Mutating a minibinder against a CENP-V/GFA domain-containing protein

The target was a CENP-V/GFA domain-containing protein.

Target sequence: MPDRNGGCLCGAVRYVLKSEPRSIAICHCTHCQRQSGSLFSFNLVIRETDYEQSGETTVFVDTGDSGHPVLRHFCGRCGSPILAISALMPGKVVVKAGTLDSLEGLQPHAEIYTDRAAEWLAPVPGAARFAQNV

Starting binder: MKSKEEYIKELKIKLEKYAKEGKIDDVKRAVRSVMDEFPSDKEAEEQVEKILLEMEKNGKLTANEVRFLIGIFLD

Backbone model:
Amino acid sequence: MPDRNGGCLCGAVRYVLKSEPRSIAICHCTHCQRQSGSLFSFNLVIRETDYEQSGETTVFVDTGDSGHPVLRHFCGRCGSPILAISALMPGKVVVKAGTLDSLEGLQPHAEIYTDRAAEWLAPVPGAARFAQNV
Amino acid sequence: MKSKEEYIKELKIKLEKYAKEGKIDDVKRAVRSVMDEFPSDKEAEEQVEKILLEMEKNGKLTANEVRFLIGIFLD
């Protein structure tokens, strides 16, 4: 399996994903909407040991809609959201797929917080749908 | 104090009930609760995975629902 590369807009933060994602999901929660500046975040769950980064991110310590801490990593120079670390998923990082160099071969199999999805967005066909992330 | 075996037995009952009722968010919550009770417990992970895969095979959960639950909670 080839590695997947990505990074922030300005190039100060780069990363390599050494394995296929454990999960490929769209998150509609309002915190993801605000952090991304978009209608949702496209998230890849990767084992922490399979994520390698150069350059430093800035961390915003957030509390997600579940009530648990979420560490939101972004490039302090250009603002690109890079990854999140959730207390609900120990040993894993949630990579923001919009920062990958290529999205080839990545299909979401789930949508979460669908109760907050923009009303005009069609559901991803076949994806599991969770109204909330508890 | 419940044993690990009791937690797993109760989980299976809860998952089948919630899936039948279309309460997939409660399925997720129940899986998380057991995995939080037994962190880094490979035996518990294997037992939970077995339940989820059986439910997929029997049409109680979809393949994508099971893939998501395994991917976020299990190693």
């Amino acid at each position: 399996m080839p590695d997947r590369n990505g990074g922030c807009l300005c190039g100060a933060v780069r990363y390599v994903l050494k394995s296929e994602p454990r999960s490929i999901a769209i998150c509609h929660c309002t915190h993801c909407q605000r952090q991304s500046g978009s209608l949702f975040s496209f998230n890849l769950v990767i084992r922490e040991t399979d994520y390698e980064q150069s350059g430093e991110t800035t961390v915003f310590v957030d509390t997600g809609d579940s009530g648990h801490p979420v560490l939101r990593h972004f490039c302090g120079r250009c603002g690109s959201p890079i990854l999140a670390i959730s207390a609900l998923m120990p040993g894993k990082v949630v990579v923001k797929a919009g920062t990958l160099d290529s999205l080839e071969g990545l299909q979401p199999h789930a949508e979460i917080y669908t109760d907050r999805a923009a009303e005009w967005l069609a559901p991803v066909p076949g994806a599991a749908r969770f109204a909330q992330n508890v | 104090m419940k044993s690990k075996e009791e937690y797993i037995k109760e989980l299976k009952i809860k998952l089948e009930k919630y899936a039948k009722e279309g309460k997939i968010d409660d399925v997720k919550r129940a899986v998380r609760s057991v995995m939080d009770e037994f962190p880094s417990d490979k035996e518990a992970e294997e037992q939970v995975e077995k339940i989820l895969l059986e439910m997929e095979k029997n049409g109680k959960l979809t393949a994508n629902e099971v893939r998501f639950l395994i991917g976020i909670f299990l190693d």

All structures and binding effects described here were predicted by computation, and none was measured in a laboratory.

1. The first round made D25H/L69V in the starting binder, the initial baseline. D25, on helix 2, lay against target F130 and A131 and hydrogen-bonded to the backbone of A131 and Q132; L69, on helix 4, also touched F130. The modeled complex suggested much looser binding. H25 kept the Q132 bond and met target V134, but neither new residue held F130, which may explain the loss.

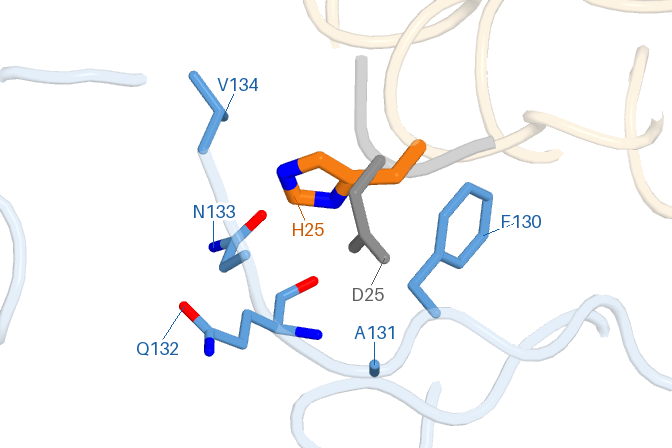
D25H beside target F130, A131 and Q132, with the old side chain gray, the new one orange and target residues blue. Here and below, any dashes link polar atoms that lie close in one sampled model; only those that persist from model to model count as bonds in the text.

2. R32Q/L69E changed the binder's R32, which rested on target L88 from helix 2, and L69, which lay against target F130. Predicted affinity decreased sharply. The variant could not be placed reliably on the target, so its contacts were unknown. A charge beside the F130 ring could be costly, but the two mutations were not separated.

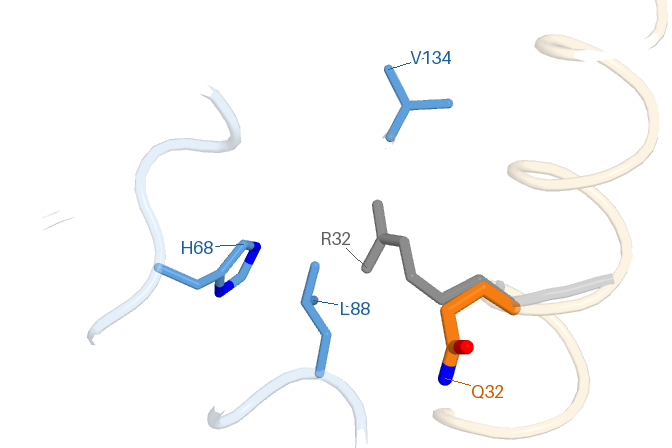
R32Q laid onto the earlier design's pose, near target H68, L88 and V134.

3. R32H/G71N altered the same arginine and G71 on helix 4, whose backbone hydrogen-bonded to target K92. With these swapped in, the binder ended up weaker in the prediction. H32 only grazed target L88. N71 kept the K92 bond and engaged target R22, while binder L74 lost its backbone bond to R22, so one interaction may have displaced another.

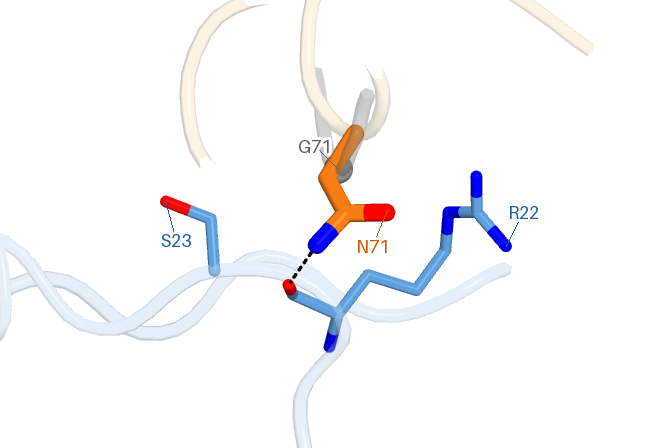
G71N beside target R22 and S23.

4. K28P/E37R fell on helix 2, where K28 leaned on target F130 and N133 and E37 had no stable target contact. The variant was predicted to bind more strongly, and it became the baseline. P28 sat against target F130 and V134, while R37 found no lasting partner. A compact nonpolar ring plausibly suited that patch better than lysine, though neither mutation was tested alone.

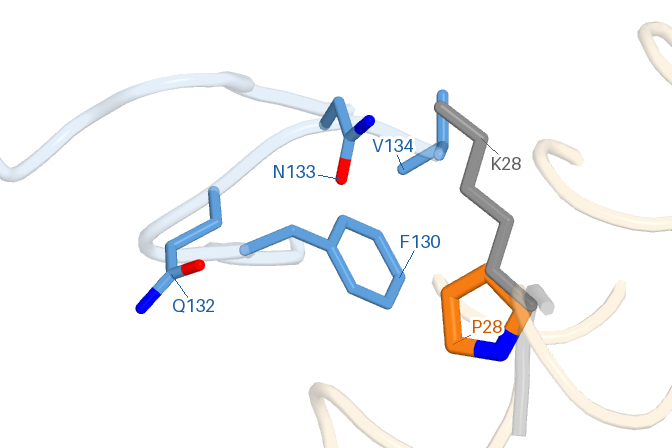
K28P with target F130, N133 and V134.

5. F68W/L74Y came next. F68, on helix 4, nestled among target A25, A110, I112, F130 and V134, and L74, in the binder's terminal loop, bonded through its backbone to target R22 and K92. With both introduced, computed affinity fell steeply. W68 reached target S23 but lost V134, Y74 lost the R22 bond, and binder I72 lost its bond to K92. The indole may have been too large for the pocket, although the tyrosine could also have contributed.

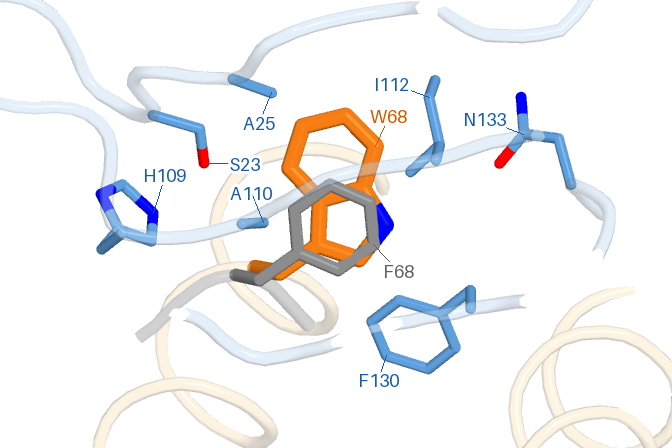
F68W among target S23, A25, A110, I112 and F130.

6. R32L replaced an arginine that, in this baseline, touched target L88 and hydrogen-bonded to the backbone of target V134. The predicted outcome was no real change in binding, and R32 stayed. Leucine lay against both L88 and V134, so nonpolar contact apparently made up for the missing hydrogen bond.

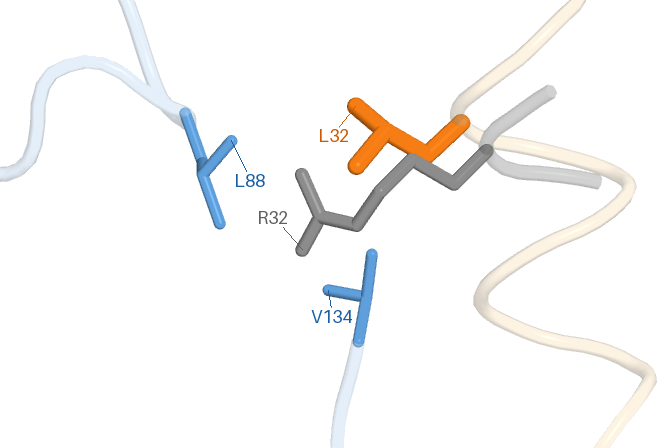
R32L with target L88 and V134.

7. G71E added a side chain where the binder's glycine had offered only a backbone bond to target K92. The model suggested that this loosened binding. E71 touched target R22 and S23 and hydrogen-bonded to H109, but the K92 bonds from binder positions 71 and 74 disappeared, as did the contact of I72 with target M89. As with asparagine, a side chain here seemed to disturb the neighboring backbone.

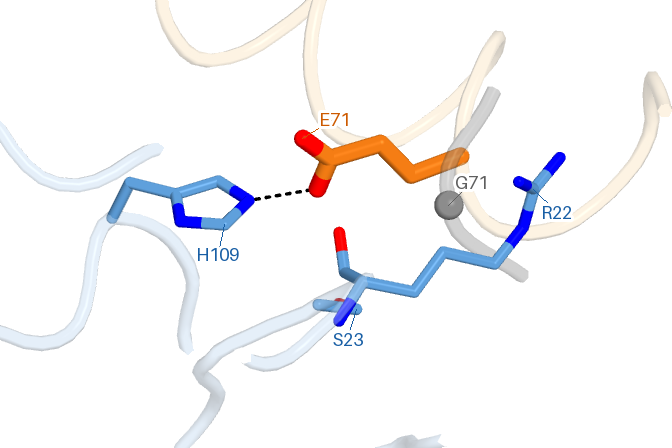
G71E near target R22, S23 and H109.

8. F68L/G71Y changed both the phenylalanine in the target's hydrophobic pocket and the glycine bonded to target K92. The variant's computed affinity decreased greatly. L68 no longer reached target A25 or I112. Y71 lay on target R22 and S23, and despite some new contacts nearby, binder I72 and L74 lost their backbone bonds to the target. An underfilled pocket and a displaced tail were both plausible causes.

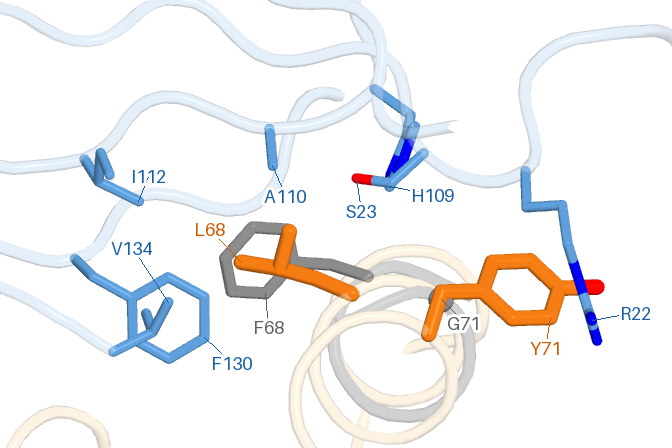
F68L/G71Y with target R22, S23, A110, I112 and F130.

9. I72V/F73Y sat at the end of helix 4. I72 touched target S23 and M89 and bonded through its backbone to K92, while F73 rested on target V134. After the swap, the binder was predicted to bind much like the baseline, and neither mutation was kept. V72 retained M89 and K92 but lost S23, and Y73 only brushed K92 and V134. Both changes may have been neutral, or their effects may have canceled.

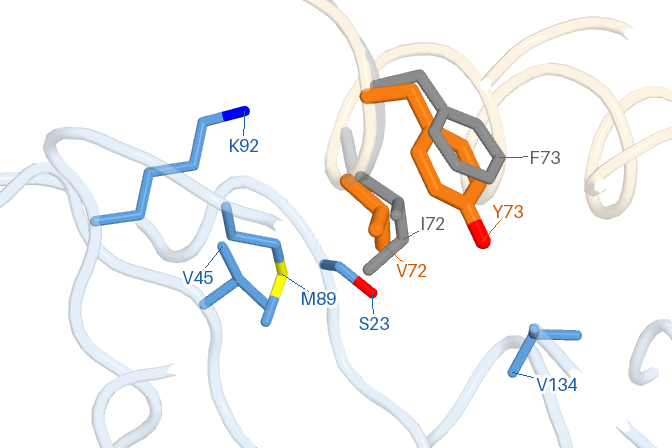
I72V/F73Y near target S23, M89, K92 and V134.

10. L74R changed the loop residue whose backbone bonded to target R22 and K92. This variant was modeled as a far weaker binder than the baseline. R74 kept only the K92 bond, binder I72 let go of target M89 and K92, and binder R32 left target L88. A positive charge near the target's basic residues may have unsettled the tail, though the contacts showed no direct clash.

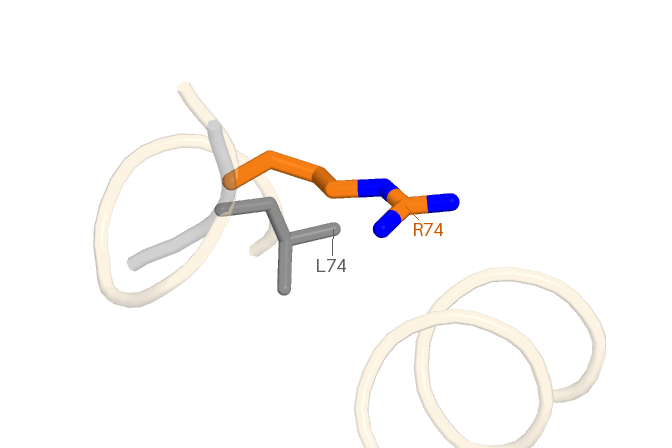
L74R, with no target residue close enough to be drawn.

11. D25E lengthened the helix 2 aspartate that touched target F130 and A131 and hydrogen-bonded to the A131 backbone. With glutamate introduced, predicted affinity fell. E25 made the same contacts, so they did not explain the result. One possibility was the greater cost of ordering a longer side chain.

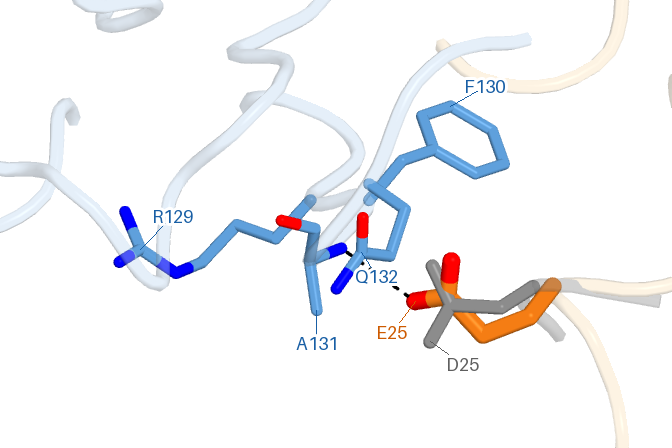
D25E beside target R129, F130, A131 and Q132.

12. D36L/I72T paired a helix 2 position lacking any stable target contact with the isoleucine that met target S23, M89 and K92. The outcome was a predicted gain in binding, and both mutations entered the baseline. L36 reached target L88 and P90, while T72 hydrogen-bonded to S23 and kept the M89 contact and K92 bond. Either the added hydrophobic contact or the hydroxyl paired with serine could have been responsible.

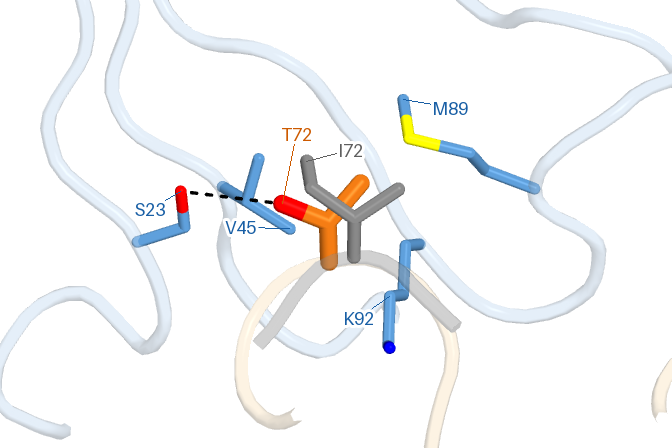
I72T with target S23, V45, M89 and K92.

13. F73Y was made alone, on a helix 4 ring that now only skimmed target L88, K92 and V134. The modeled complex pointed to tighter binding, and the mutation was carried forward. Y73 settled against target M89, binder E65 gained contact with target F130, and binder R32 moved its hydrogen bond from the backbone of target V134 to that of N133. Better seating of the ring probably helped. The same mutation had brought no gain alongside I72V, so its value may have depended on its neighbors.

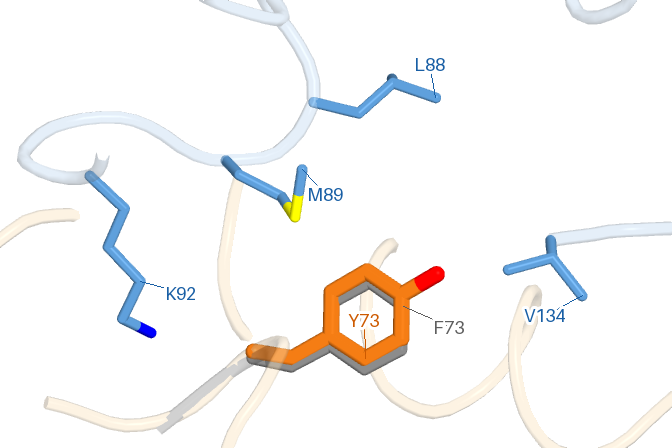
F73Y among target L88, M89, K92 and V134.

14. F68K put lysine in place of the ring lying among target A25, A110, I112, F130 and V134. The variant's expected affinity decreased sharply. K68 lost I112 and hydrogen-bonded to target S23, while binder T72 lost its own bond to that serine. Burying a charge among nonpolar residues probably cost far more than the new bond returned.

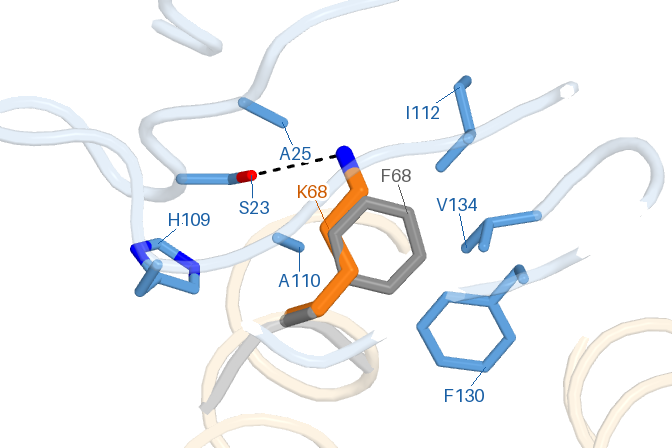
F68K among target S23, A25, A110, I112 and F130.

15. L74F returned to the loop leucine, whose backbone bonded to target R22 and K92. With phenylalanine swapped in, predicted binding ended up about level with the baseline, and L74 stayed. F74 preserved both bonds. The position seemed to work through its backbone, tolerating another hydrophobic side chain where it had not tolerated arginine.

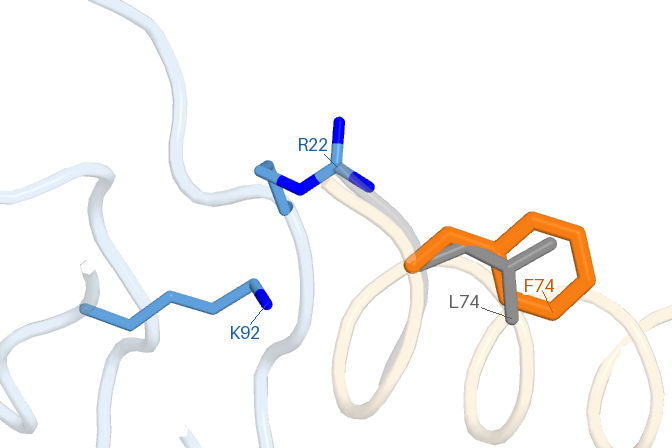
L74F beside target R22 and K92.

16. Y73D/D75I changed the tyrosine on target M89 and the binder's last residue, whose backbone bonded to target R22 and R47. The variant was predicted to be a much weaker binder than the baseline. D73 lost M89 and scarcely reached target K92, and I75 lost the R47 bond. Removing the aromatic contact, or an acid near the target's arginines, could each have hurt.

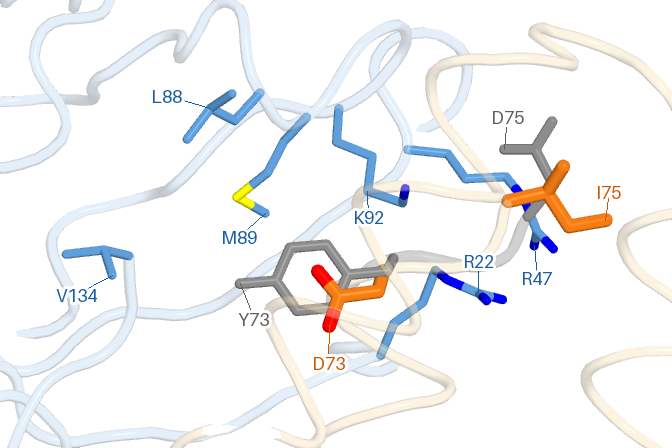
Y73D/D75I with target R22, R47, M89 and K92.

17. E65I/I70E lay on helix 4, where E65 touched target A128 and F130 and I70 made only glancing contact with target R22. With the pair introduced, computed affinity fell a long way. I65 kept F130 but lost A128, E70 formed no salt bridge with R22, and binder R32 lost its bond to target N133. These modest changes did not fully explain so large a drop.

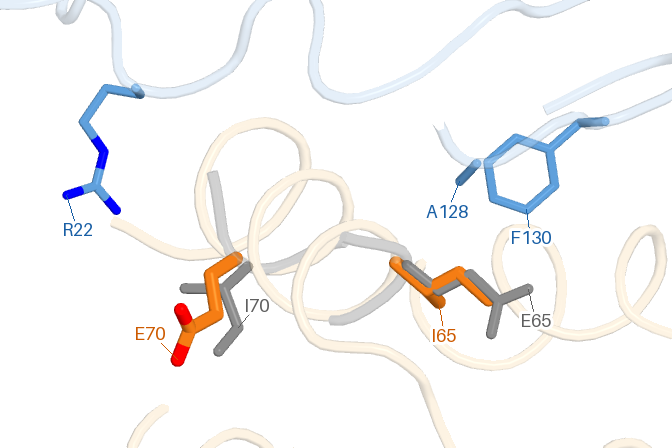
E65I/I70E near target R22, A128 and F130.

18. F68H placed a different ring in the pocket formed by target A25, A110, I112, F130 and V134. The predicted outcome was a loss of binding. H68 kept A110 and F130, gave up the other three, and hydrogen-bonded to target S23 in place of binder T72. The loss was milder than with lysine, perhaps because a flat ring, even a small polar one, partly mimicked phenylalanine.

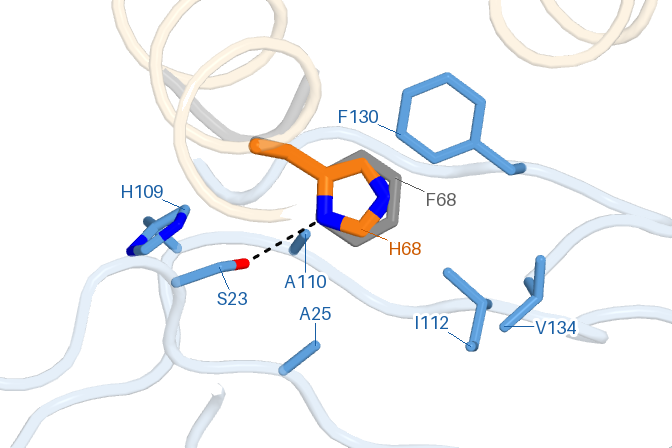
F68H among target S23, A25, A110, I112 and F130.

19. D26N/R32P altered helix 2, where D26 grazed target N133, and R32 touched target L88 and bonded to the N133 backbone. The modeled complex suggested looser binding. N26 had no stable contact, P32 hardly reached L88, and binder L36 came away from target L88 and P90. Proline at this point may have distorted the helix, although D26N could have shared the blame.

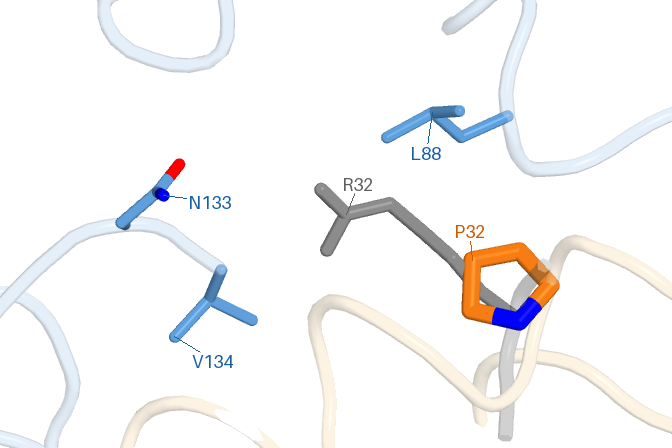
R32P near target L88, N133 and V134.

The best design was the baseline from round 13, which carried K28P/D36L/E37R/I72T/F73Y. It was predicted to bind far better than the starting binder, and its interface was modeled with confidence.

Final binder: MKSKEEYIKELKIKLEKYAKEGKIDDVPRAVRSVMLRFPSDKEAEEQVEKILLEMEKNGKLTANEVRFLIGTYLD

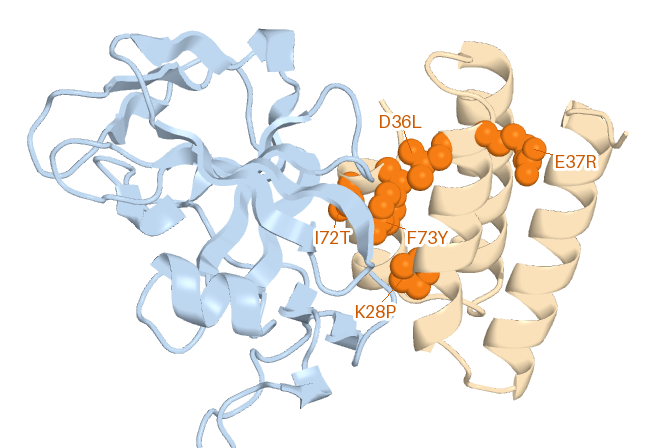
The final complex, with the target pale blue, the binder pale orange and the side chains that differ from the start as orange spheres.

The predictions favored a binder that covered the target's hydrophobic surface around F130 with helices 2 and 4. Binder position 68 did best with phenylalanine, which reached target A25, A110, I112, F130 and V134. Lysine and histidine each weakened predicted binding, as did the pairs containing leucine or tryptophan. Binder I24, D25, P28 and E65 also surrounded F130, with the short aspartate preferred to glutamate at 25. Along target L88, M89 and P90, the models favored arginine or leucine at binder position 32, leucine at 36 and tyrosine at 73, with threonine at 72 offering a hydroxyl to target S23. The support for P28, L36 and T72 came only from paired mutations.

At the polar edge, binder N64 and R67 met target H109, though neither was varied, and the backbone of binder T72, L74 and D75 held target K92, R22 and R47. The predictions favored preserving those backbone bonds, with glycine at 71, a hydrophobic residue at 74 and aspartate left at 75. They disfavored a side chain at 71, arginine at 74 and polar residues at 68. On the weaker evidence of pairs, they also disfavored proline at 32, an acid at 73, and replacing L69 or E65 and I70. New contacts tended not to improve predicted binding when they came at the expense of the filled pocket or the tail's backbone bonds.